# Shaping a nanobody against ribosomal protein bS6

The target is bS6, a protein of the small subunit of the bacterial ribosome.

Target sequence: MREYETVYIASPELSQTQVAALNQRIHDIIEKQGGRLFYARDMGMRTLAYPIQKSKKGIYTCLDYAAQGDVVSQIERVLRLDETILRFLTVLKQDEIDVEARAAEIIARGEGESAPQTSTDFQFEPESSIPEEDE

Starting nanobody: QVQLVESGGALVQPGGSLRLSCAASGFFSRILLMRWYRQAPGKEREWVAGMNYRGSVTSYEDSVKGRFTISRDDARNTVYLQMNSLKPEDTAVYYCNVEFPPGYWGQGTQVTVSS

Predicted starting complex, target first:
């Protein structure tokens, strides 16, 4: 079973509840096909390299999961058909994993990585990707 | 609306035991990950223990291994932390963190271990 990372960018107008509902739908797709969603990390509001649908910002979510390739296609179909999703990108993180060993690794001190630190950096923006702070 | 409620924190003597509970309410989605953290005054919040959605995988910080046990009640979306052989250094506010997509935190429950 392979490990994938999907980053999606949602409309800045989405509520936390709406993002949670989308993530739950994706979780159901993964589990129905025997996969495992390891985490869904809220990466926050970030500035886009160029506006998408007149939005200069988007809400970034990072999904890390074990699945087979047809599950990825189903997830991407959901994201593609959802008009509140501005962009998404899926990368293969590892070709073959021990799902239980990977789950244990993630559980142990798995919180707190603000962005992926692997070759799977998904900086859609050449500019700053830090969340805006000074309001 | 989602709420996490920790309970069970108290003042206990060294060597004593406590059982903490974290109940998720107002929720319709599956809990993905469950973790306990603690924060002593003037220190950073540190991870203590965690378990996966099915309860089949657990992990512990080295200083609590063998003394603390994380468990769950699948039917009630409730996570427990059994704390045995408590030491003064275990004194902290204990936080439940539950990762649905996204993650949620409780308000914390105070555990104090002193004579």
């Amino acid at each position: 079973m392979r490990e994938y990372e999907t980053v999606y960018i949602a409309s800045p107008e989405l509520s936390q509840t709406q993002v949670a509902a989308l993530n739950q739908r994706i979780h159901d797709i993964i589990e129905k096909q025997g996969g495992r969603l390891f985490y869904a990390r809220d990466m926050g509001m970030r500035t886009l390299a160029y506006p998408i649908q007149k939005s200069k910002k988007g809400i970034y979510t990072c999904l890390d999961y074990a699945a087979q390739g047809d599950v990825v296609s189903q997830i991407e179909r959901v994201l593609r058909l959802d008009e509140t999703i501005l962009r998404f990108l899926t990368v293969l993180k590892q070709d073959e994993i021990d799902v239980e060993a990977r789950a244990a690794e993630i559980i142990a001190r798995g919180e707190g990585e603000s962005a992926p630190q692997t070759s799977t950096d998904f900086q859609f923006e050449p500019e700053s990707s830090i969340p805006e702070e000074d309001e | 609306q989602v709420q996490l409620v920790e309970s069970g924190g108290a003042l206990v003597q060294p060597g004593g035991s406590l059982r903490l509970s974290c109940a998720a309410s107002g929720f319709f989605s599956r809990i993905l990950l469950m973790r306990w953290y603690r924060q002593a005054p003037g220190k950073e919040r540190e991870w203590v223990a965690g378990m996966n959605y099915r309860g089949s995988v657990t992990s512990y910080e080295d200083s609590v291994k063998g003394r603390f046990t994380i468990s769950r009640d699948d039917a009630r979306n409730t996570v427990y932390l059994q704390m045995n052989s408590l030491k003064p250094e275990d004194t902290a506010v204990y936080y439940c963190n539950v990762e649905f997509p996204p993650g949620y935190w409780g308000q914390g429950t105070q555990v104090t271990v002193s004579s």

The site spans a target helix (Gln16 to Glu31), a strand (Arg36 to Asp42), and another helix with its following loop (Ala103 to Glu111). Numbering runs sequentially along each chain, without an antibody scheme. All structures and effects here come from computation, not experiment.

Each trial mutates the parent, the best design so far. The starting nanobody has no reliably modelled position on the target.

## Trial 1: F28R

What happens when F28R replaces an aromatic ring in CDR1 with a positive charge?

Result: The variant is predicted to bind worse and is dropped. Neither design docks convincingly, so contacts cannot say why.

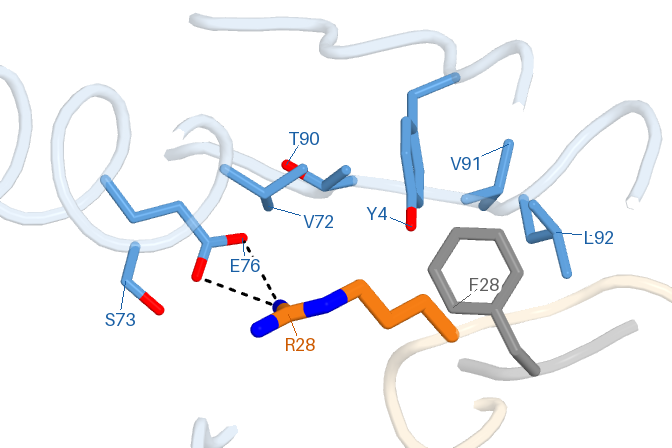
F28R near target Tyr4, Glu76 and Val91, with the parent overlaid on the variant's pose, the old side chain gray, the new orange and the target blue. The close-ups each come from a single predicted structure, whose polar contacts are dashed; the discussion ignores those that don't recur across predictions.

## Trial 2: Y104E

How does Y104E, an acid in place of a CDR3 ring, fare?

Result: It comes out behind in the prediction. The parent stays, and there is no dependable interface to interpret.

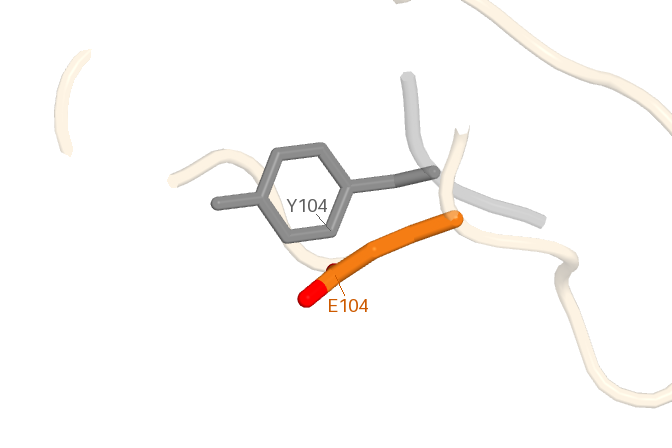
Y104E, with the parent overlaid on the variant's pose and no target residue near enough to draw.

## Trial 3: P101H

What if P101H exchanges a rigid CDR3 proline for histidine?

Result: Predicted binding is weaker, so proline remains. The placement is still uncertain, and so is the cause.

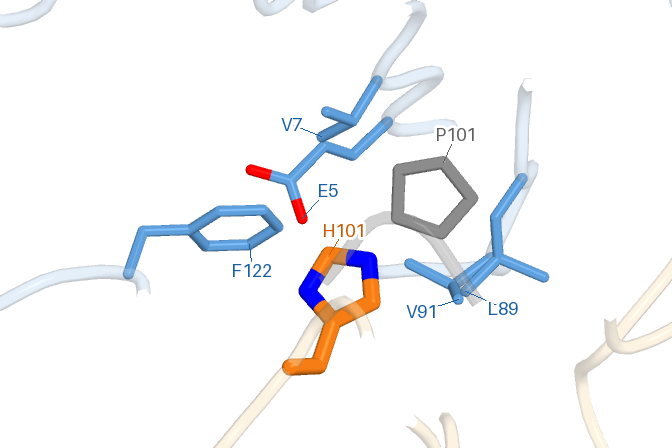
P101H near target Glu5, Val7 and Leu89, with the parent overlaid on the variant's pose.

## Trial 4: V57A

Does trimming a CDR2 side chain with V57A matter?

Result: The mutation is expected to hurt and is discarded. Again, no trustworthy contacts explain it.

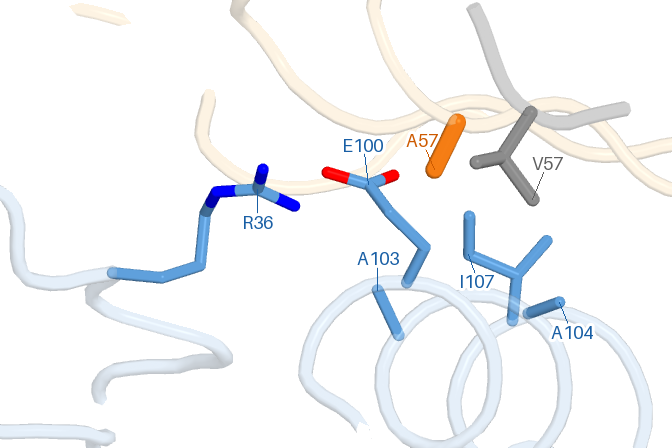
V57A near target Arg36, Glu100 and Ala103.

## Trial 5: N52Y

What comes of N52Y, which turns a small CDR2 amide into an aromatic side chain?

Result: It is predicted to bind far better and becomes the parent. The nanobody now adopts a well-defined pose. Its Tyr52 rests against target Arg36, Phe38, Ala103 and Ile107 and hydrogen-bonds to the Phe38 backbone. The ring probably anchors the binder by bridging strand and helix.

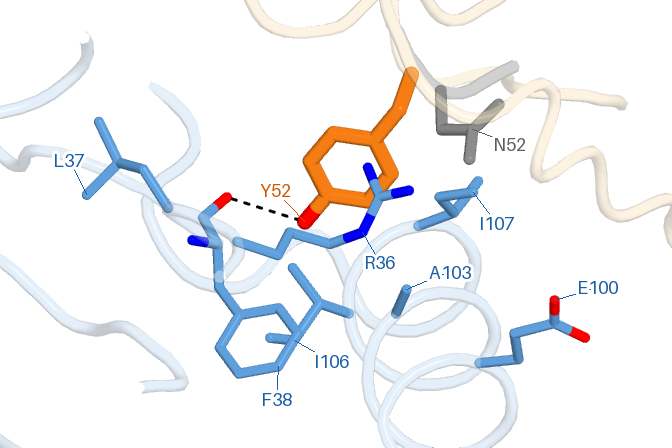
N52Y among target Arg36, Phe38, Ala103 and Ile107.

## Trial 6: S59D

What does a negative charge in CDR2, through S59D, do?

Result: Predicted binding is much weaker, and serine stays. Binder Ser59 sits against target Ala104 and Ile107, which aspartate only grazes. Binder Arg35 also loses its hydrogen bond to the target's Ile107 backbone. A carboxylate is likely costly to bury on this nonpolar surface.

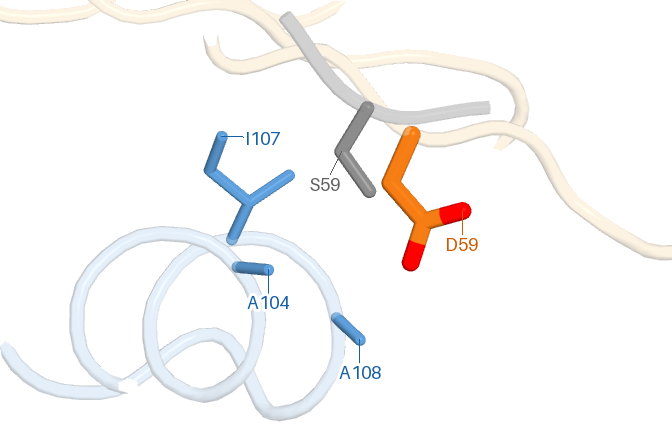
S59D beside target Ala104, Ile107 and Ala108.

## Trial 7: R30S, Y52R, G55S, F100M

What if R30S, Y52R, G55S and F100M alter all three CDRs?

Result: The set comes out far behind in the prediction and is dropped. In the parent, Arg30 forms salt bridges with target Asp28 and Glu31, Tyr52 spans strand and helix, and Gly55 and Phe100 make only light contact. The variant has no settled pose. Losing the salt bridges and tyrosine is a plausible cause, but no mutation is isolated.

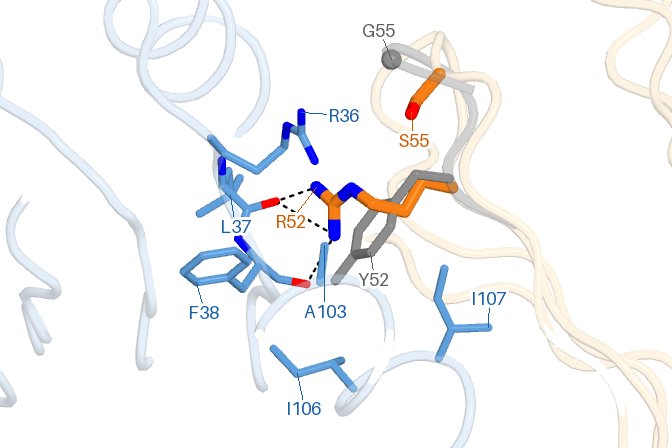
Y52R and G55S near target Arg36, Phe38 and Ile107.

## Trial 8: V57R

How does V57R, a long, positively charged side chain in CDR2, compare?

Result: It is predicted to diminish binding sharply, so valine remains. Contact with target Ala103 gives way to a salt bridge with target Glu100. Meanwhile binder Ser29 stops packing against target Gln24, and the binder's Arg54 backbone loses its hydrogen bond to target Arg36. The new contacts apparently cannot repay these losses.

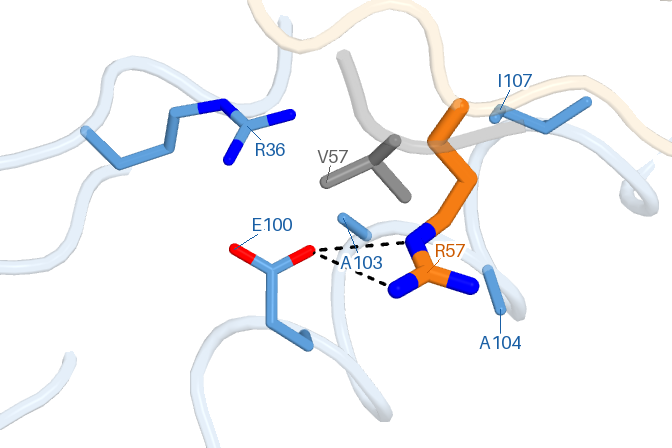
V57R near target Arg36, Glu100 and Ala103.

## Trial 9: S29D, L33I, P101T, P102R

What about S29D and L33I in CDR1, with P101T and P102R in CDR3?

Result: Together they come out ahead in the prediction, and all four carry forward. Binder Pro101 lay against target Ala40, whereas Thr101 hydrogen-bonds to target Asn23. Binder Arg102 turns a glancing contact into a salt bridge with target Asp42, and binder Glu99 gains one with target Arg41. Both new CDR1 residues touch only lightly. Polar pairing by CDR3 may explain the gain, though credit belongs to the group.

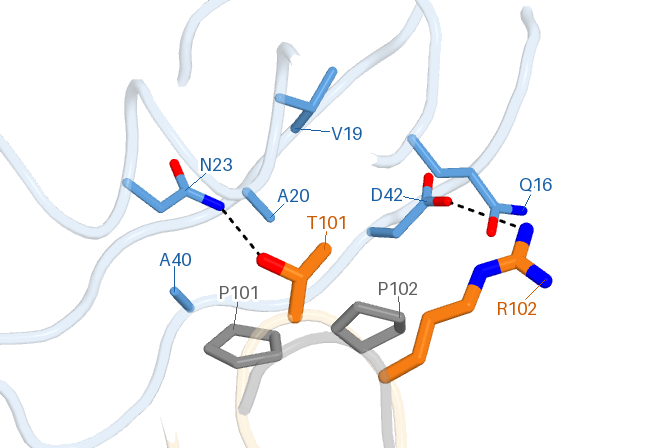
P101T and P102R near target Gln16, Asn23, Ala40 and Asp42.

## Trial 10: Y52T

What follows when Y52T keeps a hydroxyl in CDR2 but removes the ring?

Result: The variant is predicted to bind far worse, and tyrosine stays. Threonine merely brushes target Arg36, Ala103 and Ile107, and the hydrogen bond to target Phe38 disappears. It seems too short to fill the space.

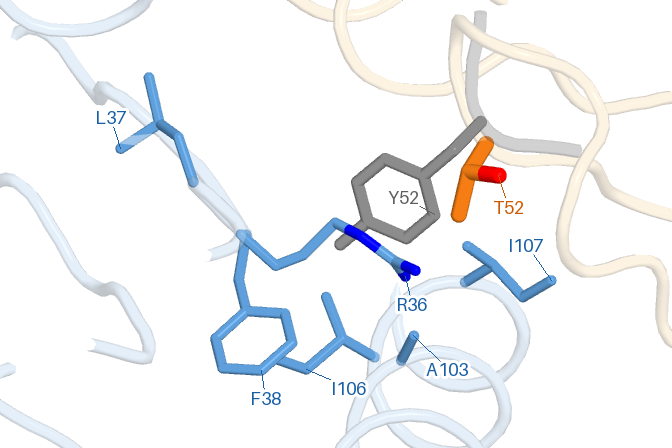
Y52T among target Arg36, Phe38, Ala103 and Ile107.

## Trial 11: M51I, Y52W, F100L, T101F

How do M51I and Y52W in CDR2 combine with F100L and T101F in CDR3?

Result: They are expected to hurt, leaving the parent unchanged. Binder position 51 stays peripheral, while Trp52 hydrogen-bonds to the backbone of target Leu37 instead of Phe38. Binder Leu100 gives up packing against target Ala20 and Asn23, which binder Phe101 takes over. These contacts single out no cause.

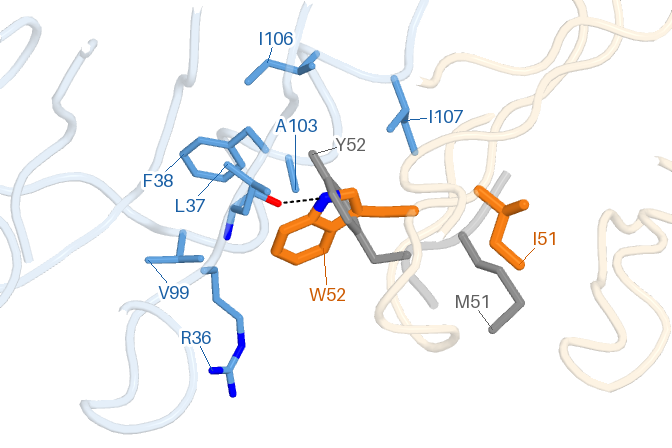
Y52W and M51I near target Leu37, Phe38 and Ile107.

## Trial 12: F100L

And F100L by itself?

Result: It is predicted to boost binding and joins the parent. Phenylalanine pressed against target Ala20 and Asn23, whereas leucine just skims target Ala40. Elsewhere, binder Arg54 gains a hydrogen bond to target Gln24, and binder Arg102 loses packing against target Gln16. The local contacts do not explain the gain, though a smaller side chain may let the loops settle. Trial 11's setback presumably involves its other mutations.

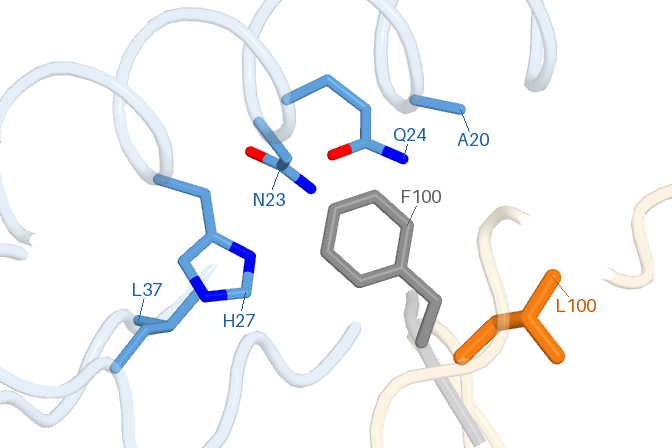
F100L near target Ala20, Asn23 and Gln24.

## Trial 13: D29S, G50E, Y52D, G103I

What if G50E and Y52D add acids to CDR2, alongside D29S in CDR1 and G103I in CDR3?

Result: Predicted binding is far weaker, and none is kept. The variant can no longer be placed reliably. Of the four original residues, only Tyr52 made substantial contact. Removing its ring while putting two charges near target Ile107 is a likely, though unisolated, cause.

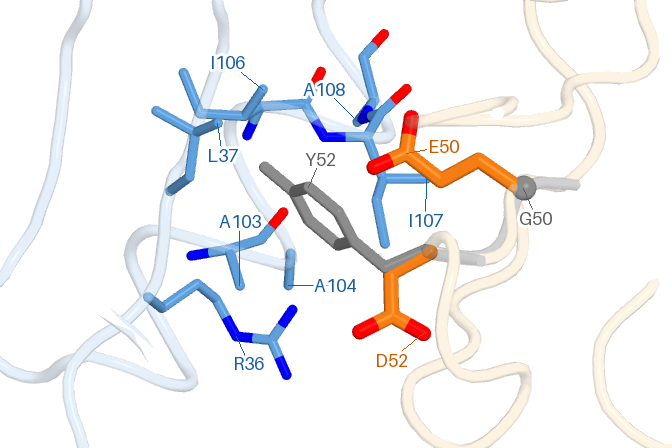
Y52D and G50E near target Arg36, Ala103 and Ile107, with the variant overlaid on the parent's pose.

## Trial 14: Y52W

What does the larger ring of Y52W do alone?

Result: It comes out far behind in the prediction, so tyrosine remains. Tryptophan reaches more target residues, but its hydrogen bond goes to the backbone of target Ala103 instead of Phe38. Binder Ser59 loses packing against target Ala104, and binder Arg54 its bond to target Gln24. Fit appears to matter more than bulk.

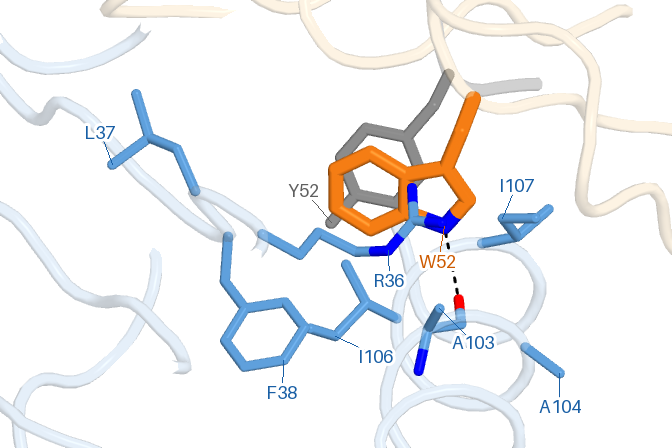
Y52W among target Leu37, Phe38, Ala103 and Ile106.

## Trial 15: S59E

How does S59E, with a longer acid than aspartate, behave in CDR2?

Result: It is expected to hurt greatly and is discarded. Glutamate keeps serine's packing against target Ile107 but not Ala104. The nanobody shifts, loosening contacts made by its Arg35, Arg54 and Thr101. As with aspartate, added size and charge seem ill suited here.

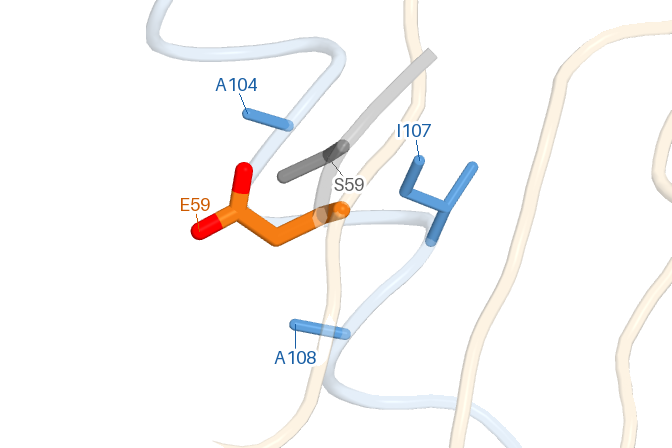
S59E beside target Ala104, Ile107 and Ala108.

## Trial 16: R35Y

What happens when R35Y trades a CDR1 charge for a ring?

Result: The mutation is predicted to diminish binding greatly, and arginine stays. Binder Arg35 lies near the like-charged target Arg41, but hydrogen-bonds to the backbone of target Ile106 and Ile107. Tyrosine keeps the packing against target Ile107 and Gly110 without those bonds, and binder Arg54 loses its salt bridge to target Asp28. These losses probably outweigh any relief from repulsion.

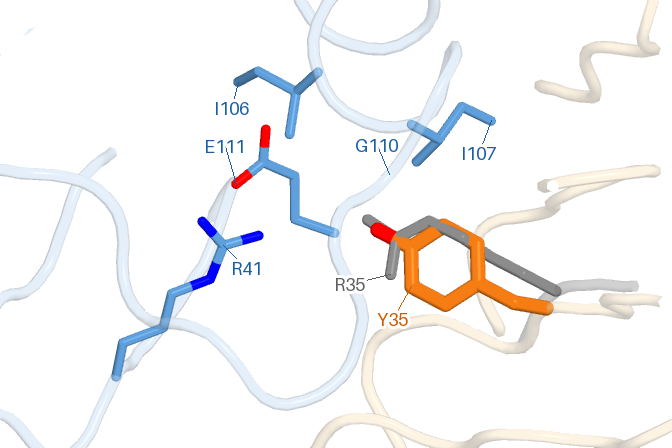
R35Y near target Arg41, Ile106, Ile107 and Gly110.

## What does bS6 want from a binder?

The best design comes from trial 12. It carries S29D, L33I, N52Y, F100L, P101T and P102R, and is predicted to bind far better than the start.

Final sequence: QVQLVESGGALVQPGGSLRLSCAASGFFDRILIMRWYRQAPGKEREWVAGMYYRGSVTSYEDSVKGRFTISRDDARNTVYLQMNSLKPEDTAVYYCNVELTRGYWGQGTQVTVSS

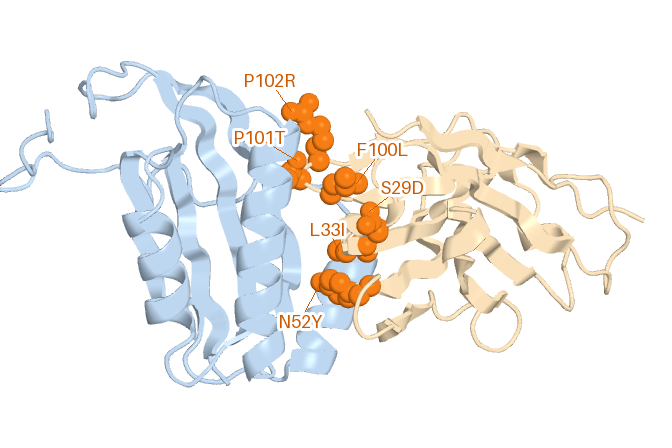
The final complex, with the target pale blue, the binder pale orange and side chains changed from the start as orange spheres.

Above all, the predictions favor tyrosine at binder position 52, packing between target Phe38, Ala103 and Ile107 while bonding to the strand backbone. Around target Ile107, they favor a small, neutral Ser59 and a hydrogen-bonding Arg35 on the binder, with framework Trp47 packing alongside. Valine is preferred over alanine or arginine at binder position 57, and leucine over phenylalanine at 100.

Polar contacts complete the modelled interface. Binder Arg54 pairs with target Asp28 and Glu31, binder Glu99 with target Arg41, and the binder's Thr101 backbone with that of target Asp42, though none was tested alone.

The predictions disfavor acids at binder position 59, shrinking or enlarging Tyr52, and giving up Arg35's bonds to the target backbone. An extra salt bridge or a larger ring need not pay if established contacts are lost with it.